A phenylalanine on a loop was the most distinctive residue of this site, which stretched across acidic loops to a helix bearing a tryptophan. The target was a DUF7848 domain-containing protein from Streptomyces, possibly just one domain of it, and the binder was an antibody Fv. All structures and binding changes here came from computer prediction, not from experiments.

Target sequence: MAAWLLTPDRTGSEAIYEVECTSCLAGSGPADDDDGPAVWALRHARQTGHTGFRRIVTDFQRALAAD

Starting Fv: VH: EVQLVESGGGLVQPGGSLRLSCATSGFNFKYFSMSWVRQPPGKALEWLGFIRSIFAGGTTEYSASVKGRFSISRDNSQSILYLQMNTLRAEDSATYYCARSFTKRGPFRYWGQGTSVTVSS VL: DIVMTQSPSSLAVSAGEKVTMSCKSSQSVYYESSENNLLAWYQQKPGQSPKLLIYWADILASGVPDRFTGSGSGTDFTLTINGVQAEDLAVYYCKQSLTGYTFGGGTKLELK

Predicted starting complex, target first:
């Protein structure tokens, strides 16, 4: 039996982050860190009163045989 | 770690051609947009064009300054970006950088070290 | 094309001082779809490739010291360095990414 493991497909590259308002479906657009999307969400809430957000995180994995 | 390494620069005569390569590693290349940017000695940065990720259709766009003379392509299996430069002129002399963004409107988080192109008689 | 105009072209300050520099675009760089200004700042130290400092006008990129601050909207943007240090000797470029990409002409920061 070959065991398989999911592992990160890379090192040194951050995930890609984005938020989308669940009320109006406006979104921040993607960023190379979490700071921009988080600030965007807080500003959107202040400007619109919408408080719910979908957080989208994209990273990459690779399956490797463990044996 | 993310690495972008340009190569293929050199000395070329006016009217000549060169092909630059940008070897990439440390990220899933085919999901990212890639741009070429140049900088003449002592001058400002100039964006030349980009190629979209395969996810976004793999299409290209160019600045007016190089449209029709330069062509961007990518080899997603080898994770290499290319710039074909034809009909070279003296004003094309510059350091050429490749840069990565997730979308066509994204910032350039990662840059290569640059490769030098000199166009002179 | 959106023209990006930076000023001043160069400036010299002493270590520890506050520095501001301007970037103005010929058209708004605000993107309605993502509700942000598509304006970034890059630092280029002598002999090096550019490094991202700020994106979306005022978001500090990961790993950048918090003495760097971006501000502005629409057509008028400012980069501020609060307490300039020796390693900040560089040329600073702004860039819009709303329609294509356009860099400003750069502001060269010198110490002393």
């Amino acid at each position: 039996m070959a065991a398989w493991l999911l592992t990160p497909d890379r090192t040194g590259s951050e995930a890609i982050y984005e938020v989308e308002c669940t009320s109006c479906l406006a979104g921040s657009g993607p960023a190379d860190d979490d700071d921009g999307p988080a600030v965007w969400a807080l500003r959107h809430a202040r400007q619109t009163g919408h408080t719910g957000f979908r957080r989208i995180v994209t990273d990459f994995q690779r399956a490797l045989a463990a044996d | 770690e993310v690495q972008l390494v340009e190569s293929g620069g050199g000395l070329v005569q006016p009217g000549g051609s060169l092909r630059l390569s940008c070897a990439t590693s440390g990220f899933n290349f085919k999901y990212f947009s890639m741009s070429w940017v140049r900088q003449p000695p002592g001058k400002a940065l100039e964006w030349l064009g980009f190629i979209r990720s395969i996810f976004a259709g793999g299409t290209t766009e160019y600045s007016a300054s190089v449209k029709g003379r330069f062509s961007i392509s990518r080899d997603n299996s080898q994770s290499i970006l290319y710039l074909q430069m034809n009909t070279l002129r003296a004003e094309d002399s510059a350091t050429y950088y490749c840069a990565r963004s997730f979308t066509k409107r994204g910032p350039f988080r990662y840059w290569g070290q640059g490769t030098s192109v000199t166009v002179s008689s | 094309d959106i023209v990006m105009t930076q000023s001043p072209s160069s400036l010299a300050v002493s270590a520890g001082e506050k520095v501001t520099m301007s970037c103005k675009s010929s058209q708004s760089v605000y993107y309605e779809s993502s509700e942000n200004n598509l304006l970034a700042w890059y630092q280029q130290k002598p002999g090096q490739s550019p490094k991202l400092l700020i994106y979306w006008a005022d978001i500090l990129a990961s790993g950048v010291p918090d003495r760097f601050t971006g501000s502005g909207s629409g057509t008028d943007f400012t980069l501020t360095i609060n307490g300039v240090q020796a390693e900040d000797l560089a040329v600073y470029y702004c860039k819009q990414s709303l329609t294509g990409y356009t860099f400003g002409g750069g502001t060269k920061l010198e110490l002393k």

Numbering ran sequentially along each chain. Each candidate was made from, and compared with, the parent sequence, meaning the best design up to that point.

## Light-chain N36Y

Light-chain Asn36, in CDR-L1, hydrogen-bonded to the backbone of target Ser28. Changing it to tyrosine was predicted to be severely deleterious, and the edit was dropped. The complex could no longer be modelled with confidence, possibly because a rigid ring did not fit where a small amide had met the target's backbone.

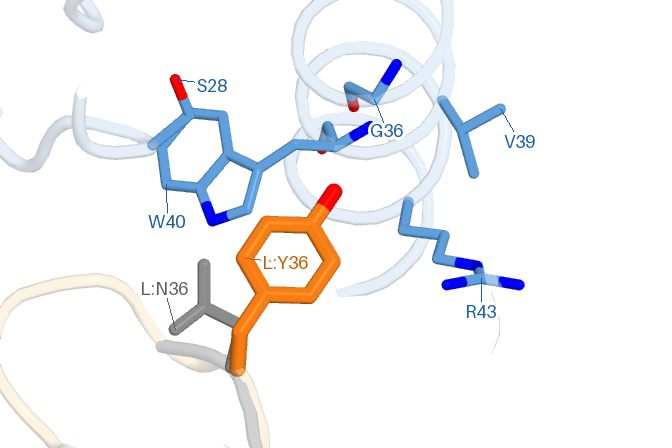
Light-chain N36Y laid onto the parent's pose near target Ser28, Trp40 and Arg43, with the old side chain gray, the new one orange and target residues blue. Dashes in these pictures mark polar contacts in a single prediction; the text follows the consensus of the predictions, so the two can differ.

## Heavy-chain Y31H

Heavy-chain Tyr31, in CDR-H1, rested against target Phe60. The histidine candidate was a poorer predicted binder and was set aside. His31 still touched Phe60, but heavy-chain Arg100 lost its hydrogen bond to target Ser13. The cost may therefore have come from a shift elsewhere in the interface.

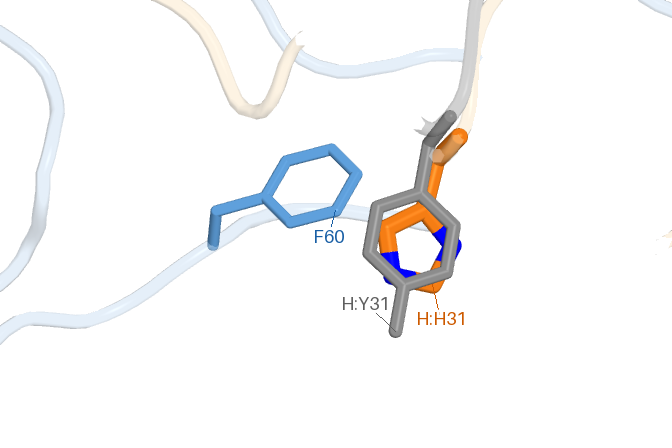
Heavy-chain Y31H beside target Phe60.

## Heavy-chain R52G

Heavy-chain Arg52, in CDR-H2, had no stable contact with the target. Removing its side chain was predicted to be beneficial, and R52G entered the parent sequence. Gly52 made no stable contact either, so the contacts did not explain the gain.

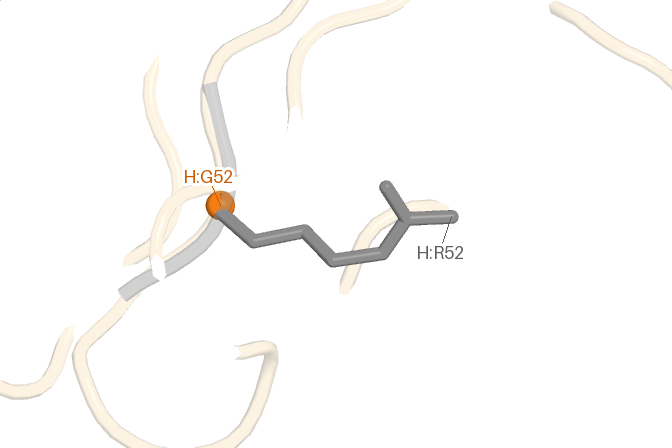
Heavy-chain R52G, with no target residue close enough to draw.

## Heavy-chain K30E and F102L, light-chain S34N

Heavy-chain Lys30 had no lasting target contact, while Phe102, in CDR-H3, lay against target Ile16 and Pro30. Light-chain Ser34 hydrogen-bonded through its backbone to target Trp40.

The triple candidate was predicted to bind more tightly, and all three edits were carried forward. Heavy-chain Leu102 kept both old contacts and added target Ala31 and Asp32. Light-chain Asn34 kept the Trp40 bond, touched target Ser28 and hydrogen-bonded to the backbone of target Gly27. Heavy-chain Glu30 had no steady partner. A closer fit along the target loop was a plausible cause, but no single edit could be credited.

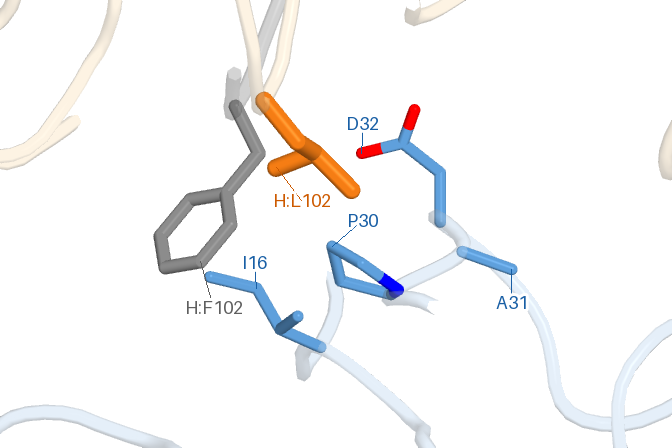
Heavy-chain F102L with target Ile16, Pro30, Ala31 and Asp32.

## Heavy-chain G26L and L102I, light-chain S62T

Heavy-chain Gly26 shared a backbone-to-backbone hydrogen bond with target Ser13, and Leu102 covered target Ile16 and Pro30 through Asp32. The backbone of light-chain Ser62 bonded to target Asp33.

Together the edits were predicted to be neutral, so the parent sequence stayed. Heavy-chain Ile102 covered the same residues, and light-chain Thr62 also bonded to Asp33. Heavy-chain Leu26 only grazed the target, while heavy-chain Val2 and Arg100 lost target Ser13 and Phe32 lost target Phe60. Those contacts seemed dispensable here, unless another change offset their loss.

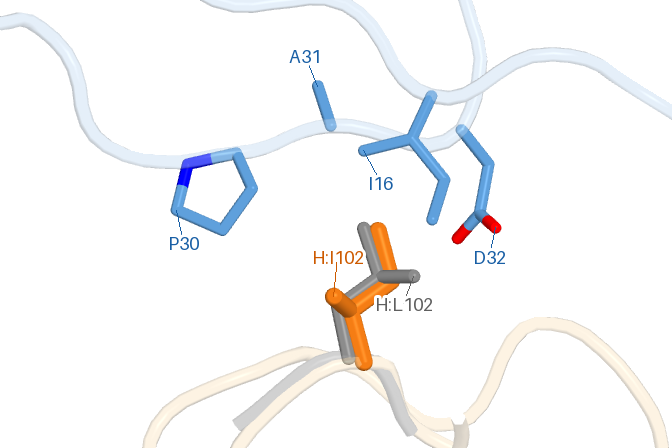
Heavy-chain L102I with target Ile16, Pro30, Ala31 and Asp32.

## Heavy-chain N28A

Heavy-chain Asn28 hydrogen-bonded to target Asp9 and leaned on target Phe60. Alanine gave a better predicted binder, which became the parent sequence.

Ala28 gave up the hydrogen bond but stayed against Phe60. Nearby, heavy-chain Glu30 now formed salt bridges with target Arg10 and Arg62, despite also approaching the like charge of Asp9. The smaller side chain probably let the loop settle where the glutamate could reach both arginines.

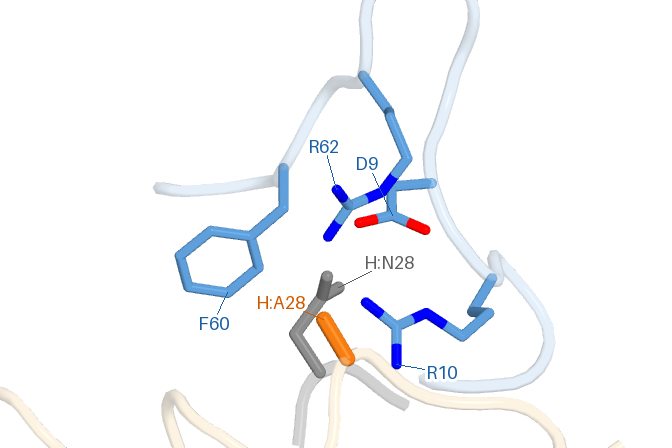
Heavy-chain N28A with target Asp9, Arg10, Phe60 and Arg62.

## Light-chain N36Q

This edit lengthened the light-chain amide that bonded to the backbone of target Ser28. It was predicted to be harmless but no help, and was not kept. Gln36 made the same bond, suggesting that a slim, flexible amide could adapt where tyrosine could not.

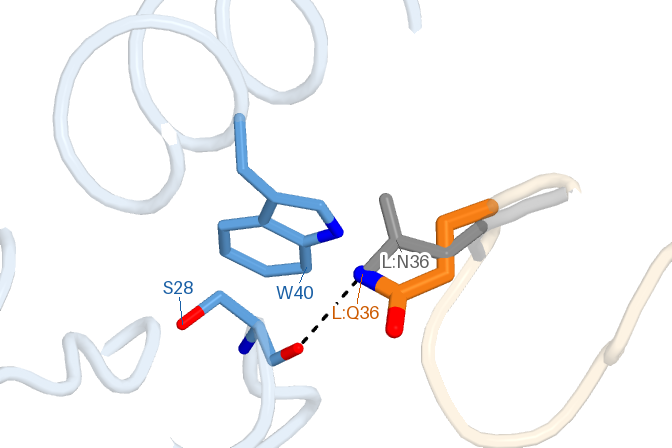
Light-chain N36Q near target Ser28 and Trp40.

## Heavy-chain Y31H on the updated parent

Heavy-chain Tyr31 still lay against target Phe60 when histidine was tried again. This time the edit was predicted to be neutral, and tyrosine stayed. His31 held the Phe60 contact with no losses elsewhere, so the earlier penalty apparently depended on the surrounding sequence.

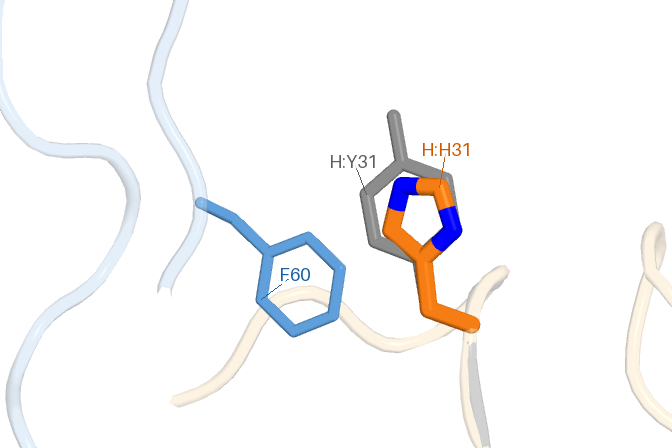
Heavy-chain Y31H next to target Phe60.

## Heavy-chain F27G and A28Q, light-chain N34Y

Heavy-chain Phe27 brushed target Arg10 and Ser13, and Ala28 touched target Phe60. Light-chain Asn34 engaged target Gly27, Ser28 and Trp40.

This candidate was predicted to bind more weakly and was discarded. Heavy-chain Gly27 only skimmed target Arg62, while Gln28 added hydrogen bonds to target Asp9 and Gly12. Light-chain Tyr34 spread over target Ser28 to Pro30 but lost the bond to target Gly27. Heavy-chain Gly26 also lost its backbone bonds to target Gly12 and Ser13. A rearranged CDR-H1 may have outweighed the new contacts, though the three edits could not be separated.

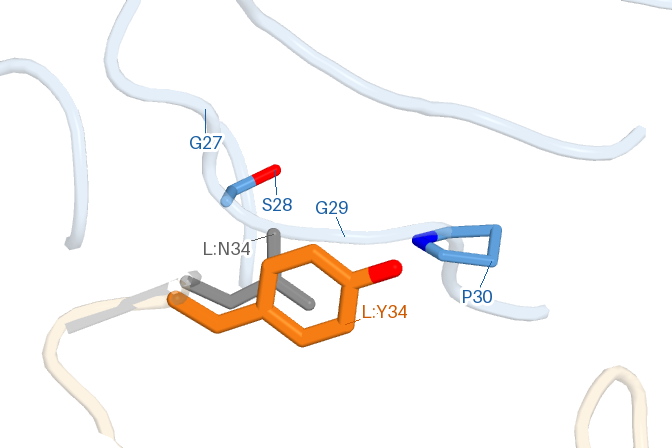
Light-chain N34Y along target Gly27, Ser28, Gly29 and Pro30.

## Light-chain L60I

Light-chain Leu60, in CDR-L2, sat at the fringe of target Asp33 and Asp35. Predicted binding was essentially unchanged with isoleucine, and leucine stayed. Ile60 was equally peripheral, which likely made the shape of the side chain unimportant.

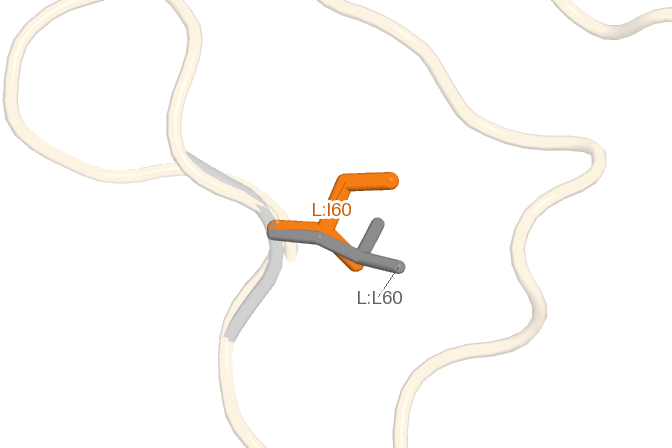
Light-chain L60I, with no target residue near enough to draw.

## Heavy-chain F27E

Here heavy-chain Phe27, only lightly touching target Arg10 and Ser13, was changed alone. Glutamate was predicted to be harmful and was not adopted.

Glu27 gained a salt bridge with target Arg62 and a backbone hydrogen bond to target Asp9, but heavy-chain Gly26 again lost its bonds to target Gly12 and Ser13. An aromatic ring at this position commonly anchors CDR-H1 to its own domain, so losing it may have reshaped the loop, at a cost the salt bridge did not repay.

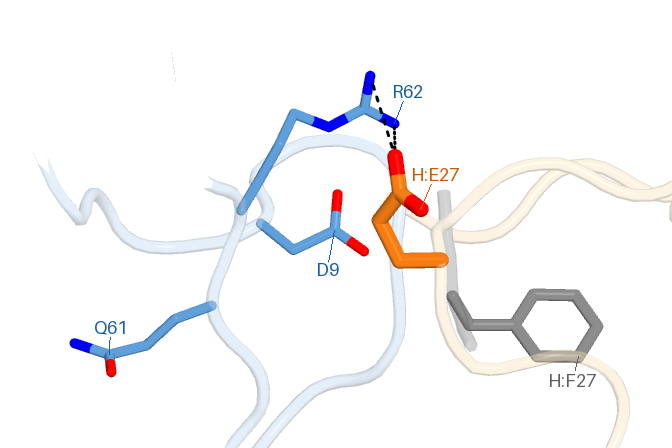
Heavy-chain F27E with target Asp9, Gln61 and Arg62, the old binder laid onto the new pose.

## Heavy-chain Y31N and F32S, light-chain W56F

Heavy-chain Tyr31 and Phe32 both met target Phe60, and Phe32 also touched target Ile16. Light-chain Trp56, in CDR-L2, lay across target Ser28, Gly29, Ala31, Gly36 and Pro37.

The result was a far poorer predicted binder and was rejected. No reliable binding arrangement emerged. Shrinking three aromatic residues probably removed too much nonpolar surface, but the blame could not be assigned to one.

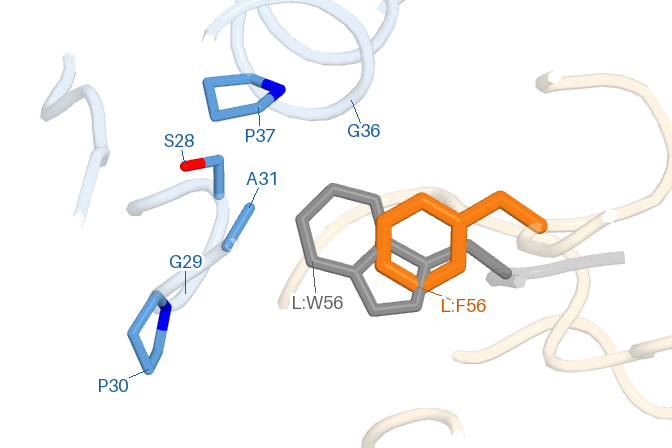
Light-chain W56F with target Ser28 to Ala31, Gly36 and Pro37.

## Heavy-chain F27Y

This edit added a hydroxyl to the heavy-chain ring that skimmed target Arg10 and Ser13. The predicted effect was neutral, and phenylalanine remained. Tyr27 made the same faint contacts and nothing was lost, consistent with the ring supporting the loop's shape.

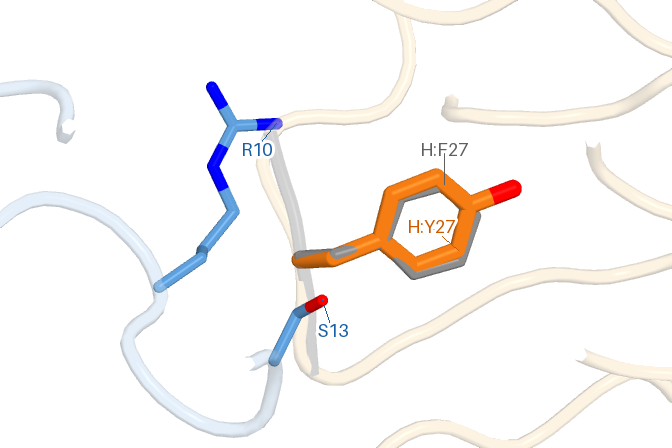
Heavy-chain F27Y near target Arg10 and Ser13.

## Heavy-chain G26S

Heavy-chain Gly26 paired its backbone with those of target Gly12 and Ser13. Serine was predicted to be harmless, without improving on the parent sequence, and was not retained. Ser26 preserved both bonds, presumably because a small side chain left the backbone undisturbed.

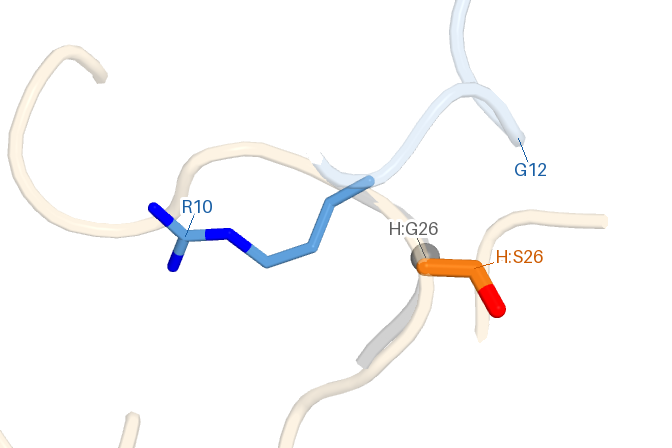
Heavy-chain G26S near target Arg10 and Gly12.

## Light-chain W56V

Light-chain Trp56, spanning the target's Ser28 to Ala31 loop and its helix at Gly36 and Pro37, was now changed alone. Valine was predicted to be strongly deleterious, and tryptophan stayed. The complex could not be placed confidently. These small target residues likely offered a broad, shallow surface that an indole could cover and a short branched side chain could not.

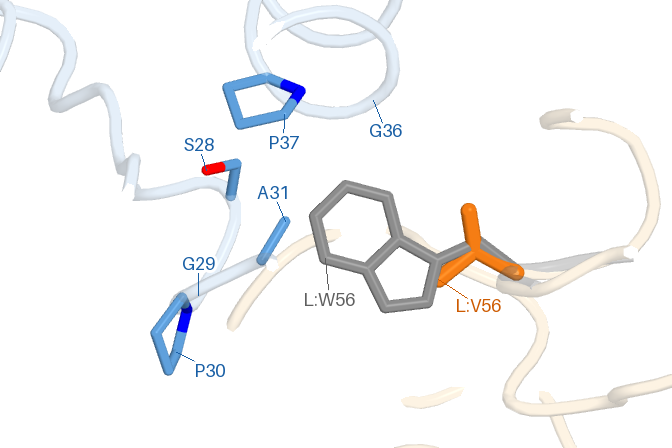
Light-chain W56V laid onto the parent's pose, with target Ser28 to Ala31, Gly36 and Pro37.

## Light-chain W56H

Histidine put a smaller, more polar ring in place of light-chain Trp56 on the same loop and helix surface. This candidate was predicted to bind far more weakly and was dropped.

His56 had no consistent target contact. The heavy chain shifted too, with Val2 and Gly26 losing their hold on target Ser13 and Arg109 gaining a salt bridge to target Asp32. Aromatic character alone was evidently not enough, and the indole's size and hydrophobicity probably mattered.

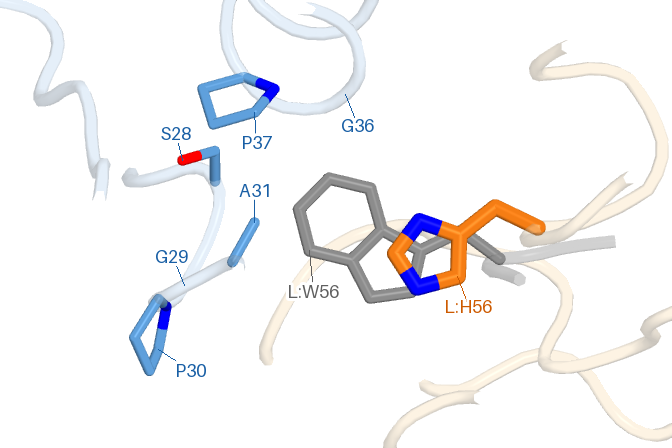
Light-chain W56H with target Ser28 to Ala31, Gly36 and Pro37.

## What the predictions favored

The best design carried heavy-chain N28A, K30E, R52G and F102L with light-chain S34N. It was a far better predicted binder than the start, with a confidently modelled interface.

Final Fv: VH: EVQLVESGGGLVQPGGSLRLSCATSGFAFEYFSMSWVRQPPGKALEWLGFIGSIFAGGTTEYSASVKGRFSISRDNSQSILYLQMNTLRAEDSATYYCARSLTKRGPFRYWGQGTSVTVSS VL: DIVMTQSPSSLAVSAGEKVTMSCKSSQSVYYESNENNLLAWYQQKPGQSPKLLIYWADILASGVPDRFTGSGSGTDFTLTINGVQAEDLAVYYCKQSLTGYTFGGGTKLELK

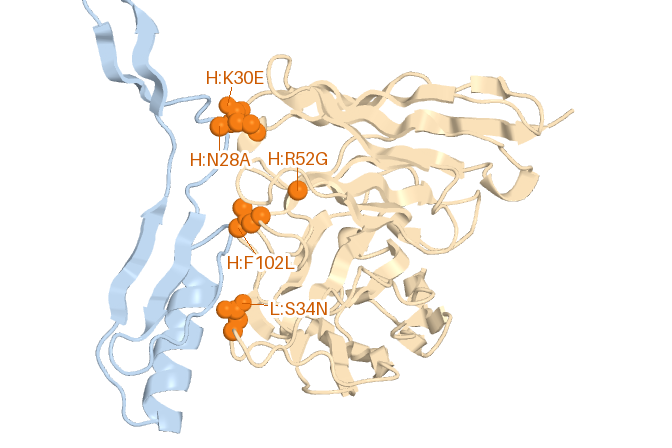
The final complex, with the target pale blue, the binder pale orange and side chains that differ from the start as orange spheres.

On the light chain, the predictions most clearly favored tryptophan at 56, covering the target's loop and helix, and an amide at 36 for the backbone of target Ser28. Asn34 added a bond to the same loop. Light-chain Glu35, Tyr55 and Asp58 engaged target His44, Asp33 and Arg43 respectively, but were never varied.

On the heavy chain, they favored an aromatic residue at 27, alanine at 28, and glutamate at 30 facing target Arg10 and Arg62. Rings at 31 and 32 met target Phe60, and a branched nonpolar residue at 102 suited target Ile16 and Pro30. Glycine at 52 was preferred for reasons that stayed unclear. Heavy-chain Arg100 and Arg109, also untested, paired with the target's acidic patch at Glu14 and Asp32.

The changes to avoid were shrinking light-chain Trp56, putting a bulky ring at light-chain 36, and trading the ring at heavy-chain 27 for extra polar contacts.